Side-chain swaps in an antibody Fv against a plasmid stabilization system protein

The target is a plasmid stabilization system protein from Flavobacteriaceae.

Target sequence: MEIIWTRSARLTYIEVLENLKKRWTKKEMKNFNNLTNQLLEKIKNKQVTHPFANDKIGIRKGIVHKNVSLFYQEDRVNNKIYLVTFFNNRMNPKSLKKLLK

Starting Fv, with each chain numbered sequentially: VH: EVQLQESGPSLVKPSQTLSLTCSVTGDSITNHFWSWIRKFPGNKLEYMGYIDLSGSTDYHPSLKSRISITRDTSKNQYYLQLNSVTTEDTATYYCARLTYGYWGQGTSVTVSS VL: DIVLTQSPATLSVTPGDSVSLSCRASQSVLLLLHWYQQKSHESPRLLIKYEDQRESGIPSRFSGSGSGTDFTLSINSVETEDFGMYFCQQIFDFSLTFGGGTKLEIK

Here is the predicted structure of the unmutated complex.
Amino acid sequence: MEIIWTRSARLTYIEVLENLKKRWTKKEMKNFNNLTNQLLEKIKNKQVTHPFANDKIGIRKGIVHKNVSLFYQEDRVNNKIYLVTFFNNRMNPKSLKKLLK
Amino acid sequence: EVQLQESGPSLVKPSQTLSLTCSVTGDSITNHFWSWIRKFPGNKLEYMGYIDLSGSTDYHPSLKSRISITRDTSKNQYYLQLNSVTTEDTATYYCARLTYGYWGQGTSVTVSS
Amino acid sequence: DIVLTQSPATLSVTPGDSVSLSCRASQSVLLLLHWYQQKSHESPRLLIKYEDQRESGIPSRFSGSGSGTDFTLSINSVETEDFGMYFCQQIFDFSLTFGGGTKLEIK
């Protein structure tokens, strides 16, 4: 499987990182980056199956960190994983639904 | 605009301590991460360490036993001390603010007898 | 430590050529990679942050691509002011390693 970073995933990941810099230590930041790497590797190698957040369009939700989720879509035909968005769980859920449409 | 300027000696003898000053204008050193970086002959860059908003420091492991980064917030300056220098510490030394692309001019330091 | 390997070490081109500079990381750094330019007698200049985000004031002929371990800086139609050294830097962990650099020089 190939990991594809959509533009939304890139921008939301950067936003999460810049927000974390304001509150987290360097150790916490490194741990977050390591957890992100570990999650993407498990998804890439089919070592985990996450529940659907939207089963009509095939969006799954994984947890990177206790307050940060990753939404992604699997394209089995083309052997690709599209990263859709990173989301801080403290955000308004209605905003997330808008981002997934 | 944020400006950084290095100052200190251009020649240091082996086994002595290299001491450099970075003077910052256009921003407070309590607002960001402030680092020291050096460029060796042959154009290799080495990140040395930084001092953060709270005054806490972190150092590259290869330098940890002999580096010190400090600050004086009333002067809006931060400092590098590198103990027990050898000729291998000959480099151009830069102060820089991490992530935003602000660098000093650099100061050339030669370690020689 | 995360090692960044830049290739080629030297790239000789004529103005107007398009070029690609490579940076390979010894482990995945996600998209946490910056690119710098350093001209003779100048300080390093941040070009691209987070792999593909062009810094303000950087010409659109500069672009970044890649992720994980393989990263590319592309310069479309090199101009005479583009000659100099180019460095990648990982920000994944706090060793903040730089690559060894690529020298872009006139043929």
């Amino acid at each position: 499987m190939e990991i594809i970073w959509t533009r939304s995933a890139r921008l939301t990941y950067i936003e999460v990182l810049e927000n974390l810099k304001k509150r987290w230590t360097k150790k916490e930041m490194k741990n977050f980056n390591n957890l992100t790497n570990q999650l993407l590797e498990k998804i890439k190698n089919k070592q985990v199956t996450h529940p659907f957040a939207n089963d009509k369009i095939g969006i799954r939700k994984g947890i990177v960190h206790k307050n940060v989720s990753l939404f992604y879509q699997e394209d089995r035909v083309n052997n690709k994983i599209y990263l859709v968005t990173f989301f801080n769980n403290r955000m308004n859920p209605k905003s997330l639904k808008k981002l997934l449409k | 605009e944020v400006q950084l300027q290095e100052s200190g000696p251009s020649l240091v003898k082996p086994s002595q301590t290299l001491s450099l000053t970075c003077s910052v204008t256009g921003d407070s050193i309590t607002n960001h991460f402030w680092s020291w970086i050096r460029k060796f002959p042959g154009n290799k860059l080495e990140y040395m360490g930084y001092i953060d908003l709270s005054g806490s420091t972190d150092y590259h492991p290869s330098l940890k036993s002999r580096i010190s980064i400090t600050r004086d917030t009333s002067k809006n300056q931060y400092y590098l001390q590198l103990n027990s220098v050898t000729t291998e510490d000959t480099a151009t030394y830069y102060c820089a603010r991490l992530t935003y692309g602000y660098w000093g001019q650099g100061t050339s330091v030669t370690v020689s007898s | 430590d995360i090692v960044l390997t830049q290739s080629p070490a030297t790239l000789s081109v004529t103005p107007g050529d398009s070029v690609s500079l490579s940076c390979r990381a010894s482990q995945s750094v996600l998209l946490l990679l910056h690119w710098y330019q350093q001209k003779s007698h100048e300080s390093p200049r941040l070009l691209i942050k987070y792999e593909d985000q062009r810094e303000s004031g950087i010409p659109s002929r500069f672009s970044g691509s890649g992720s994980g371990t393989d990263f590319t800086l592309s310069i479309n139609s090199v101009e005479t002011e583009d000659f100099g050294m180019y460095f990648c830097q990982q920000i994944f962990d706090f060793s903040l390693t730089f690559g060894g650099g690529t020298k872009l020089e006139i043929k």

All structures and binding effects described here are computed, not measured.

Variant 1. Light-chain Leu31→Arg/Gln53→His replaces a leucine resting on target Trp5 and Arg10 and a glutamine touching target Ile14. Predicted affinity falls sharply, and the starting design remains the reference. No reliable bound arrangement emerges. An arginine beside target Arg10 could cause charge repulsion, but the effects of the two swaps cannot be separated.

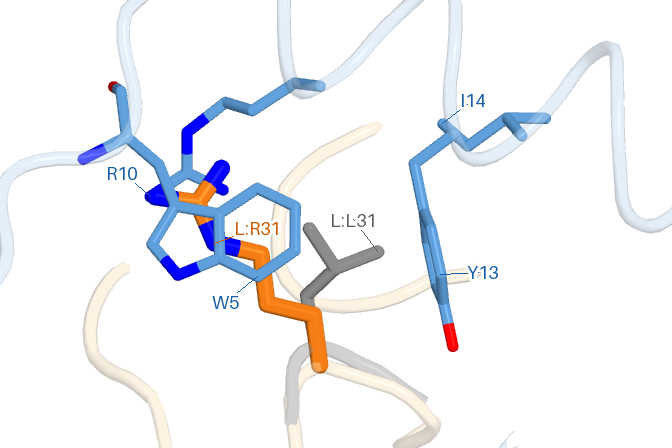
Light-chain Leu31→Arg overlaid on the reference pose, with the old side chain gray, the new one orange, and target Trp5, Arg10, Tyr13 and Ile14 blue. Dashes in these pictures mark polar contacts in a single prediction; only those that persist from model to model count as bonds in the text.

Variant 2. Heavy-chain Leu53→Arg changes a CDR-H2 residue that has no consistent contact with the target. The swap is expected to enhance affinity, and this variant becomes the reference. The arginine hydrogen-bonds to the backbone of target Lys21, and light-chain Leu31 gains contact with target Ile14. A long hydrogen-bond donor probably helps by reaching a backbone carbonyl that leucine cannot use.

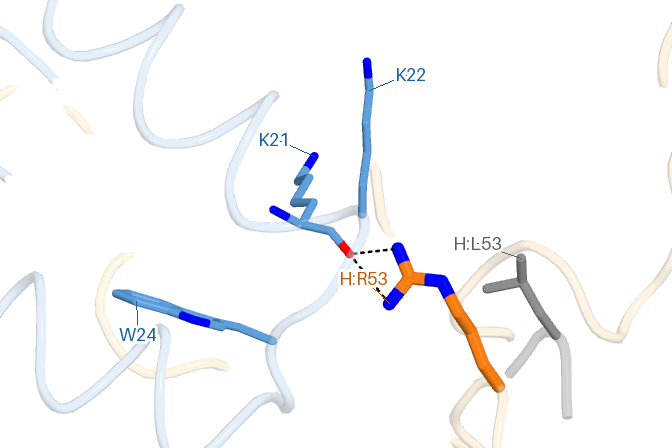
Heavy-chain Leu53→Arg beside target Lys21, Lys22 and Trp24.

Variant 3. Light-chain Phe94→Glu puts an acid in place of a CDR-L3 ring lying against target Lys26 and Met29. Predicted affinity falls, so phenylalanine stays. The glutamate touches target Lys26 and forms a salt bridge with Lys30, but leaves Met29. Light-chain Leu31 also loses target Ile14, and light-chain Asp52 loses a salt bridge to target Arg7. The new charge pair apparently cannot repay these losses.

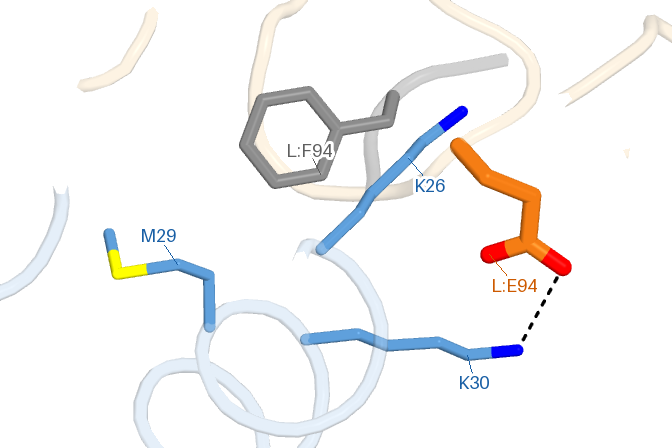
Light-chain Phe94→Glu with target Lys26, Met29 and Lys30.

Variant 4. Light-chain Leu30→Glu alters a CDR-L1 residue nestled among target Trp5, Tyr13, Asn33, Thr36 and Asn37. This is expected to reduce affinity greatly, and the reference is unchanged. The variant cannot be placed on the target with confidence. A likely reason is the cost of stripping water from a carboxylate in a partly aromatic pocket.

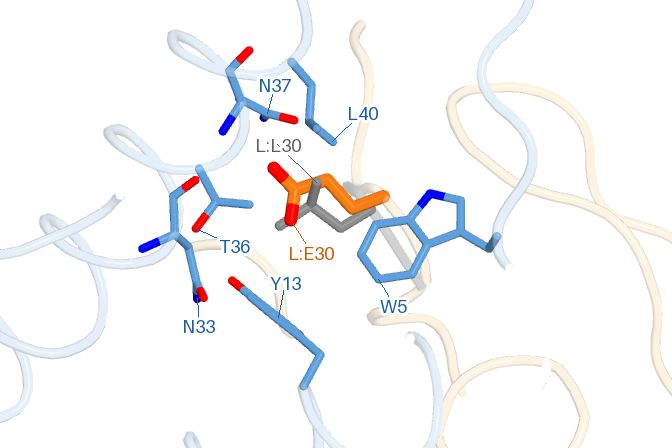
Light-chain Leu30→Glu overlaid on the reference pose, among target Trp5, Tyr13, Asn33, Thr36 and Asn37.

Variant 5. Light-chain Leu31→Ile reshapes the side chain that touches target Trp5, Arg10, Tyr13 and Ile14. Predicted affinity rises, and the swap joins heavy-chain Arg53 in the reference. Isoleucine keeps target Trp5, Arg10 and Ile14 but not Tyr13, and the heavy-chain Arg53 hydrogen bond drops out. These contacts do not explain the gain, although branching closer to the backbone may suit the loop.

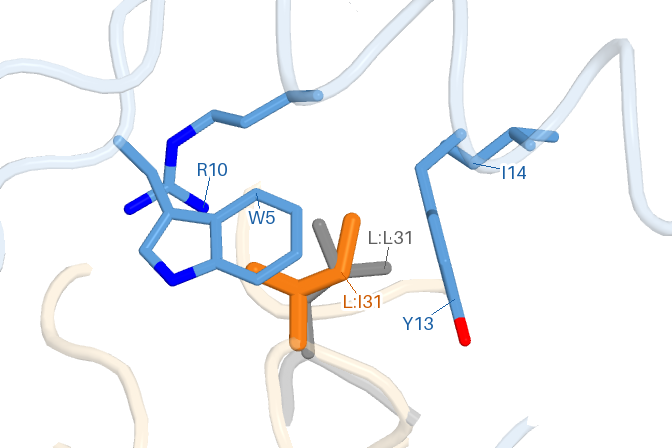
Light-chain Leu31→Ile with target Trp5, Arg10, Tyr13 and Ile14.

Variant 6. Heavy-chain Thr99→Ser removes a methyl group from a CDR-H3 residue with no stable target contact. Predicted affinity is essentially unchanged, and the reference keeps threonine. Serine does not engage the target either, although heavy-chain Arg53 regains its bond to the backbone of target Lys21. The methyl group seems to matter little.

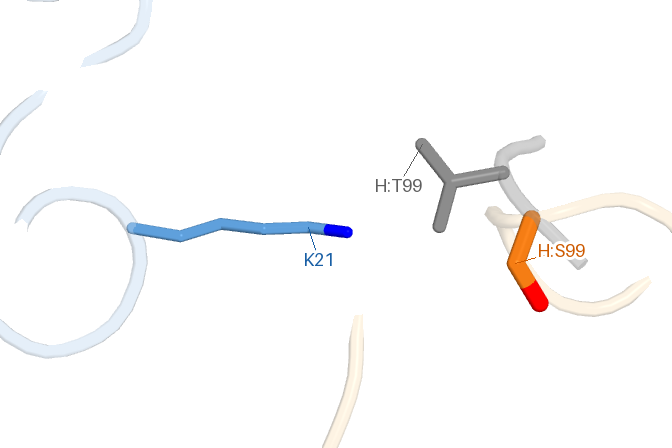
Heavy-chain Thr99→Ser near target Lys21.

Variant 7. Light-chain Phe94→Thr trades the ring, which in this reference rests on target Met29, for a small polar side chain. The swap is expected to reduce affinity and is dropped. Threonine touches target Lys26 instead of Met29. As with glutamate, the loss of a broad nonpolar surface is the probable cost.

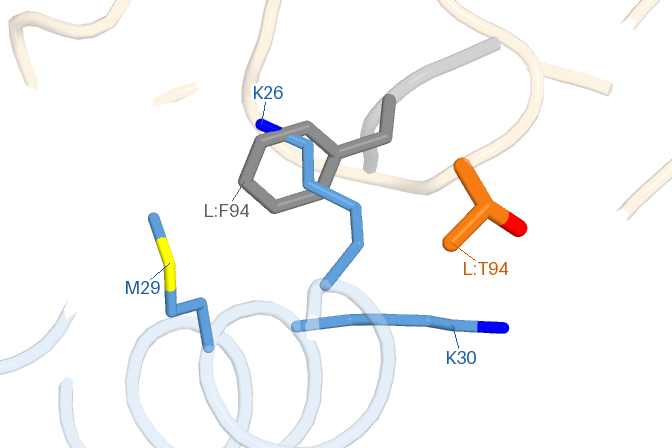
Light-chain Phe94→Thr with target Lys26, Met29 and Lys30.

Variant 8. Light-chain Leu32→Phe enlarges a CDR-L1 residue seated against target Tyr13, Leu17 and Asn33. Predicted affinity falls steeply, so leucine is retained. The ring still meets target Tyr13 and Leu17 but loses Asn33. Hydrogen bonds also disappear between light-chain Tyr50 and target Glu18, and between the light-chain Gly66 backbone and target Arg10. The extra bulk may push neighboring parts of the interface out of register.

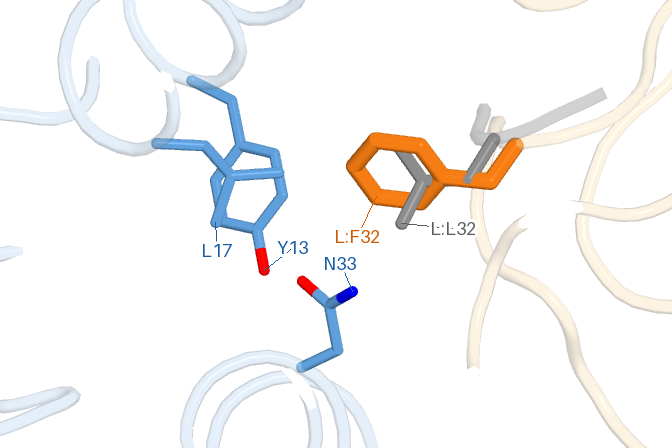
Light-chain Leu32→Phe with target Tyr13, Leu17 and Asn33.

Variant 9. Light-chain Leu30→Ser shortens the side chain in the pocket formed by target Trp5, Tyr13, Asn33, Thr36 and Asn37. A large fall in predicted affinity follows, and the reference stands. Serine only grazes target Trp5, Tyr13 and Asn37, and light-chain Gly66 loses its bond to target Arg10. Gains elsewhere, including light-chain Ile31 against target Tyr13, do not compensate. Since serine is neutral, the pocket seems to need nonpolar filling as well as freedom from charge.

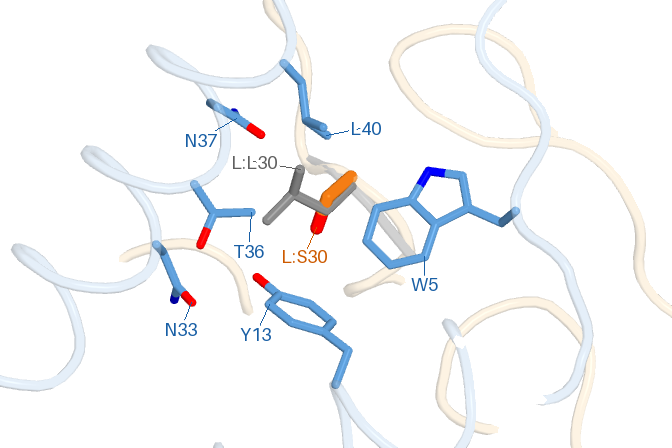
Light-chain Leu30→Ser among target Trp5, Tyr13, Asn33, Thr36 and Asn37.

Variant 10. Light-chain Leu30→Phe/Asp93→Asn puts a ring in that same pocket and neutralizes an aspartate lying against target Lys30. The pair is expected to reduce affinity severely and is not kept. There is no dependable bound structure to inspect. Phenylalanine may be too large, and asparagine gives up any charge attraction to the lysine, so either swap could be responsible.

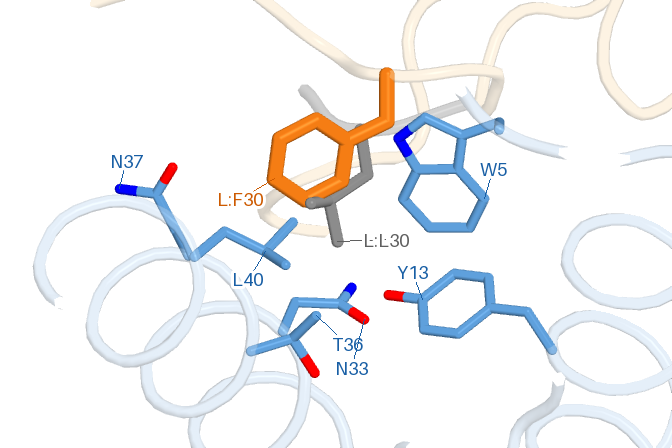
Light-chain Leu30→Phe with target Trp5, Tyr13, Asn33, Thr36 and Asn37.

Variant 11. Light-chain Ile31→Phe/Phe92→Met changes the isoleucine on target Trp5, Arg10 and Ile14, along with the CDR-L3 ring covering target Asn33, Asn34 and Asn37. Predicted affinity falls far below that of the reference, and neither swap is kept. The new phenylalanine adds target Tyr13, while methionine holds on to Asn33 but leaves Asn34 and Asn37. The light-chain Ser28 backbone also loses its bond to target Asn37. Crowding at the first position and thinner coverage at the second are both plausible causes.

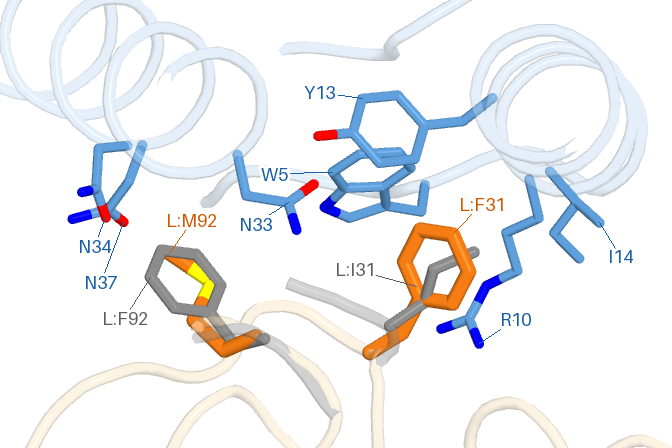
Light-chain Ile31→Phe/Phe92→Met with target Trp5, Arg10, Tyr13, Ile14, Asn33, Asn34 and Asn37.

Variant 12. Light-chain Val29→Ile/Phe92→Tyr enlarges a valine with no lasting target contact and adds a hydroxyl to the ring on target Asn33, Asn34 and Asn37. Predicted affinity rises, and both swaps enter the reference. Tyrosine preserves the ring contacts and adds hydrogen bonds to the target backbone at Asn33 and Asn34 and to the side chains of Asn34 and Asn37. That network is an appealing explanation, but the isoleucine, though still off the target, could contribute by shaping CDR-L1.

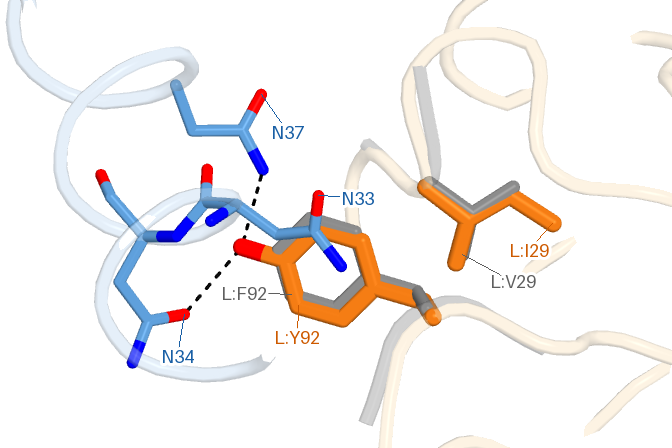
Light-chain Val29→Ile/Phe92→Tyr with target Asn33, Asn34 and Asn37.

Variant 13. Heavy-chain Arg53→Trp replaces the arginine, which in this reference bonds to the backbone of target Lys21. The swap is expected to reduce affinity substantially, so arginine stays. Tryptophan finds no consistent contact, and light-chain Tyr92 no longer lies snugly against target Asn34. Together with the original leucine, this suggests that flexible polar reach or positive charge serves better here than hydrophobic bulk.

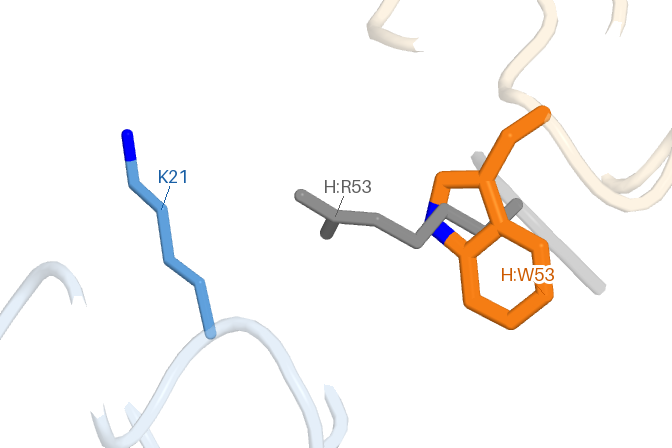
Heavy-chain Arg53→Trp near target Lys21.

Variant 14. Light-chain Ser28→His/Leu30→Arg changes a serine hydrogen-bonded to target Asn37 and the leucine in the pocket beside target Trp5 and Tyr13. Predicted affinity falls sharply, leaving the reference as it is. No trustworthy binding pose results. A long, charged residue in the pocket is the likely problem, in line with the other swaps there, though losing the serine hydroxyl may add to it.

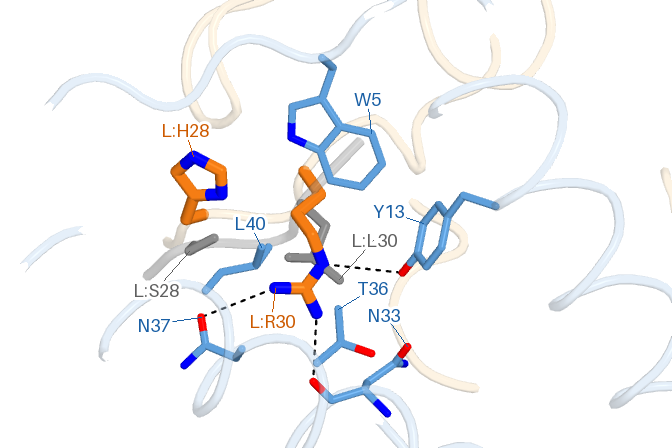
Light-chain Ser28→His/Leu30→Arg with target Trp5, Tyr13, Asn33, Thr36 and Asn37.

Variant 15. Heavy-chain His32→Asp/light-chain Phe94→Thr alters a CDR-H1 histidine with no regular target contact and the ring that now lies along target Lys26 and Lys30. Together they are expected to reduce affinity greatly, and both are discarded. The aspartate stays off the target, and threonine keeps only Lys26. Heavy-chain Asp58 loses its salt bridge to target Lys26, and light-chain Leu30 slips from target Tyr13 and Asn33, suggesting a disturbance well beyond the swapped positions.

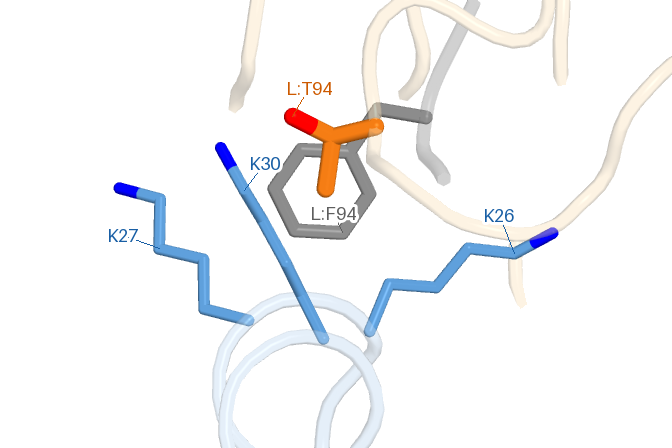
Light-chain Phe94→Thr with target Lys26, Lys27 and Lys30.

Variant 16. Light-chain Phe94→Thr alone removes the same ring from target Lys26 and Lys30. Predicted affinity falls, and the reference holds. Threonine again reaches only target Lys26, and light-chain Leu32 loses target Leu17. The fall is smaller than in variant 15, which implies that heavy-chain His32→Asp adds a cost there despite having no steady contact with the target.

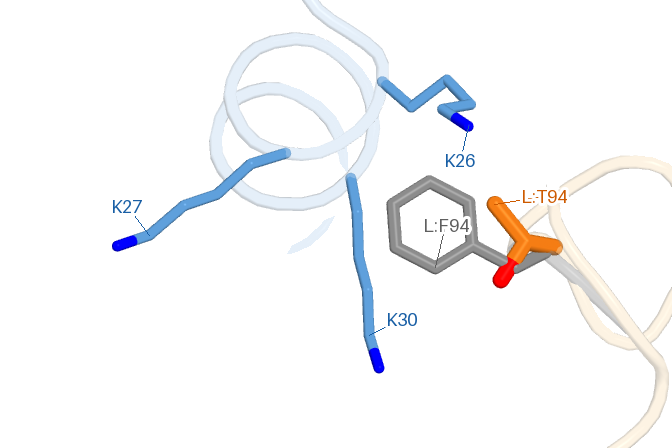
Light-chain Phe94→Thr as a single swap beside target Lys26, Lys27 and Lys30.

Variant 17. Heavy-chain Thr99→Lys puts a long, positive side chain where threonine only brushes target Lys21. Predicted affinity stays about level, and the swap is not adopted. The lysine forms a salt bridge with target Glu18 but also sits near the positive charge of target Lys21, so attraction and repulsion may roughly cancel.

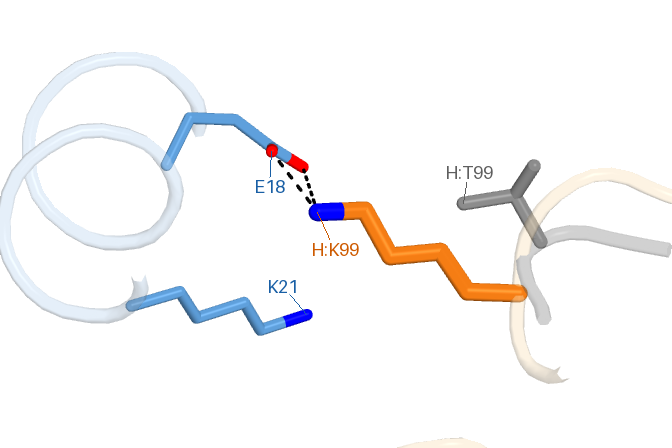
Heavy-chain Thr99→Lys with target Glu18 and Lys21.

The best design overall is variant 12, which carries heavy-chain Leu53→Arg and light-chain Val29→Ile/Leu31→Ile/Phe92→Tyr. Its interface is modelled with confidence, and its predicted affinity is far above that of the starting Fv.

Final Fv: VH: EVQLQESGPSLVKPSQTLSLTCSVTGDSITNHFWSWIRKFPGNKLEYMGYIDRSGSTDYHPSLKSRISITRDTSKNQYYLQLNSVTTEDTATYYCARLTYGYWGQGTSVTVSS VL: DIVLTQSPATLSVTPGDSVSLSCRASQSILILLHWYQQKSHESPRLLIKYEDQRESGIPSRFSGSGSGTDFTLSINSVETEDFGMYFCQQIYDFSLTFGGGTKLEIK

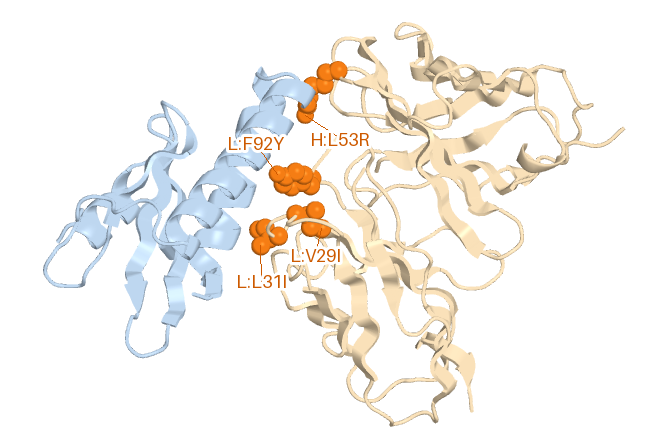
The final complex, with the target pale blue, the binder pale orange and the side chains that differ from the start as orange spheres.

For this target, the predictions favor an interface carried mainly by the light chain, with medium-sized aliphatic residues in CDR-L1. Light-chain Leu30 fills the pocket beside target Trp5 and Tyr13, light-chain Ile31 covers target Trp5, Arg10 and Ile14, and light-chain Leu32 meets target Tyr13 and Leu17. In CDR-L3 they favor aromatic rings: light-chain Tyr92, tested only alongside Ile29, against target Asn33, Asn34 and Asn37, and light-chain Phe94 along target Lys26 and Lys30.

Around that core, the modelled contacts are largely polar. Heavy-chain position 53, near the backbone of target Lys21, does better with arginine than with leucine or tryptophan. Light-chain Glu51 and Asp52 pair with target Arg10, light-chain Tyr50 with target Glu18, and heavy-chain Asp58 with target Lys26, though no swap tests these pairings.

The predictions argue against a charged or very small residue at light-chain position 30, a bulky ring at light-chain 32, and polar replacements for the ring at light-chain 94. Heavy-chain position 99 tolerates serine or lysine without benefit. A new salt bridge is not expected to help when it costs nonpolar packing or brings like charges together.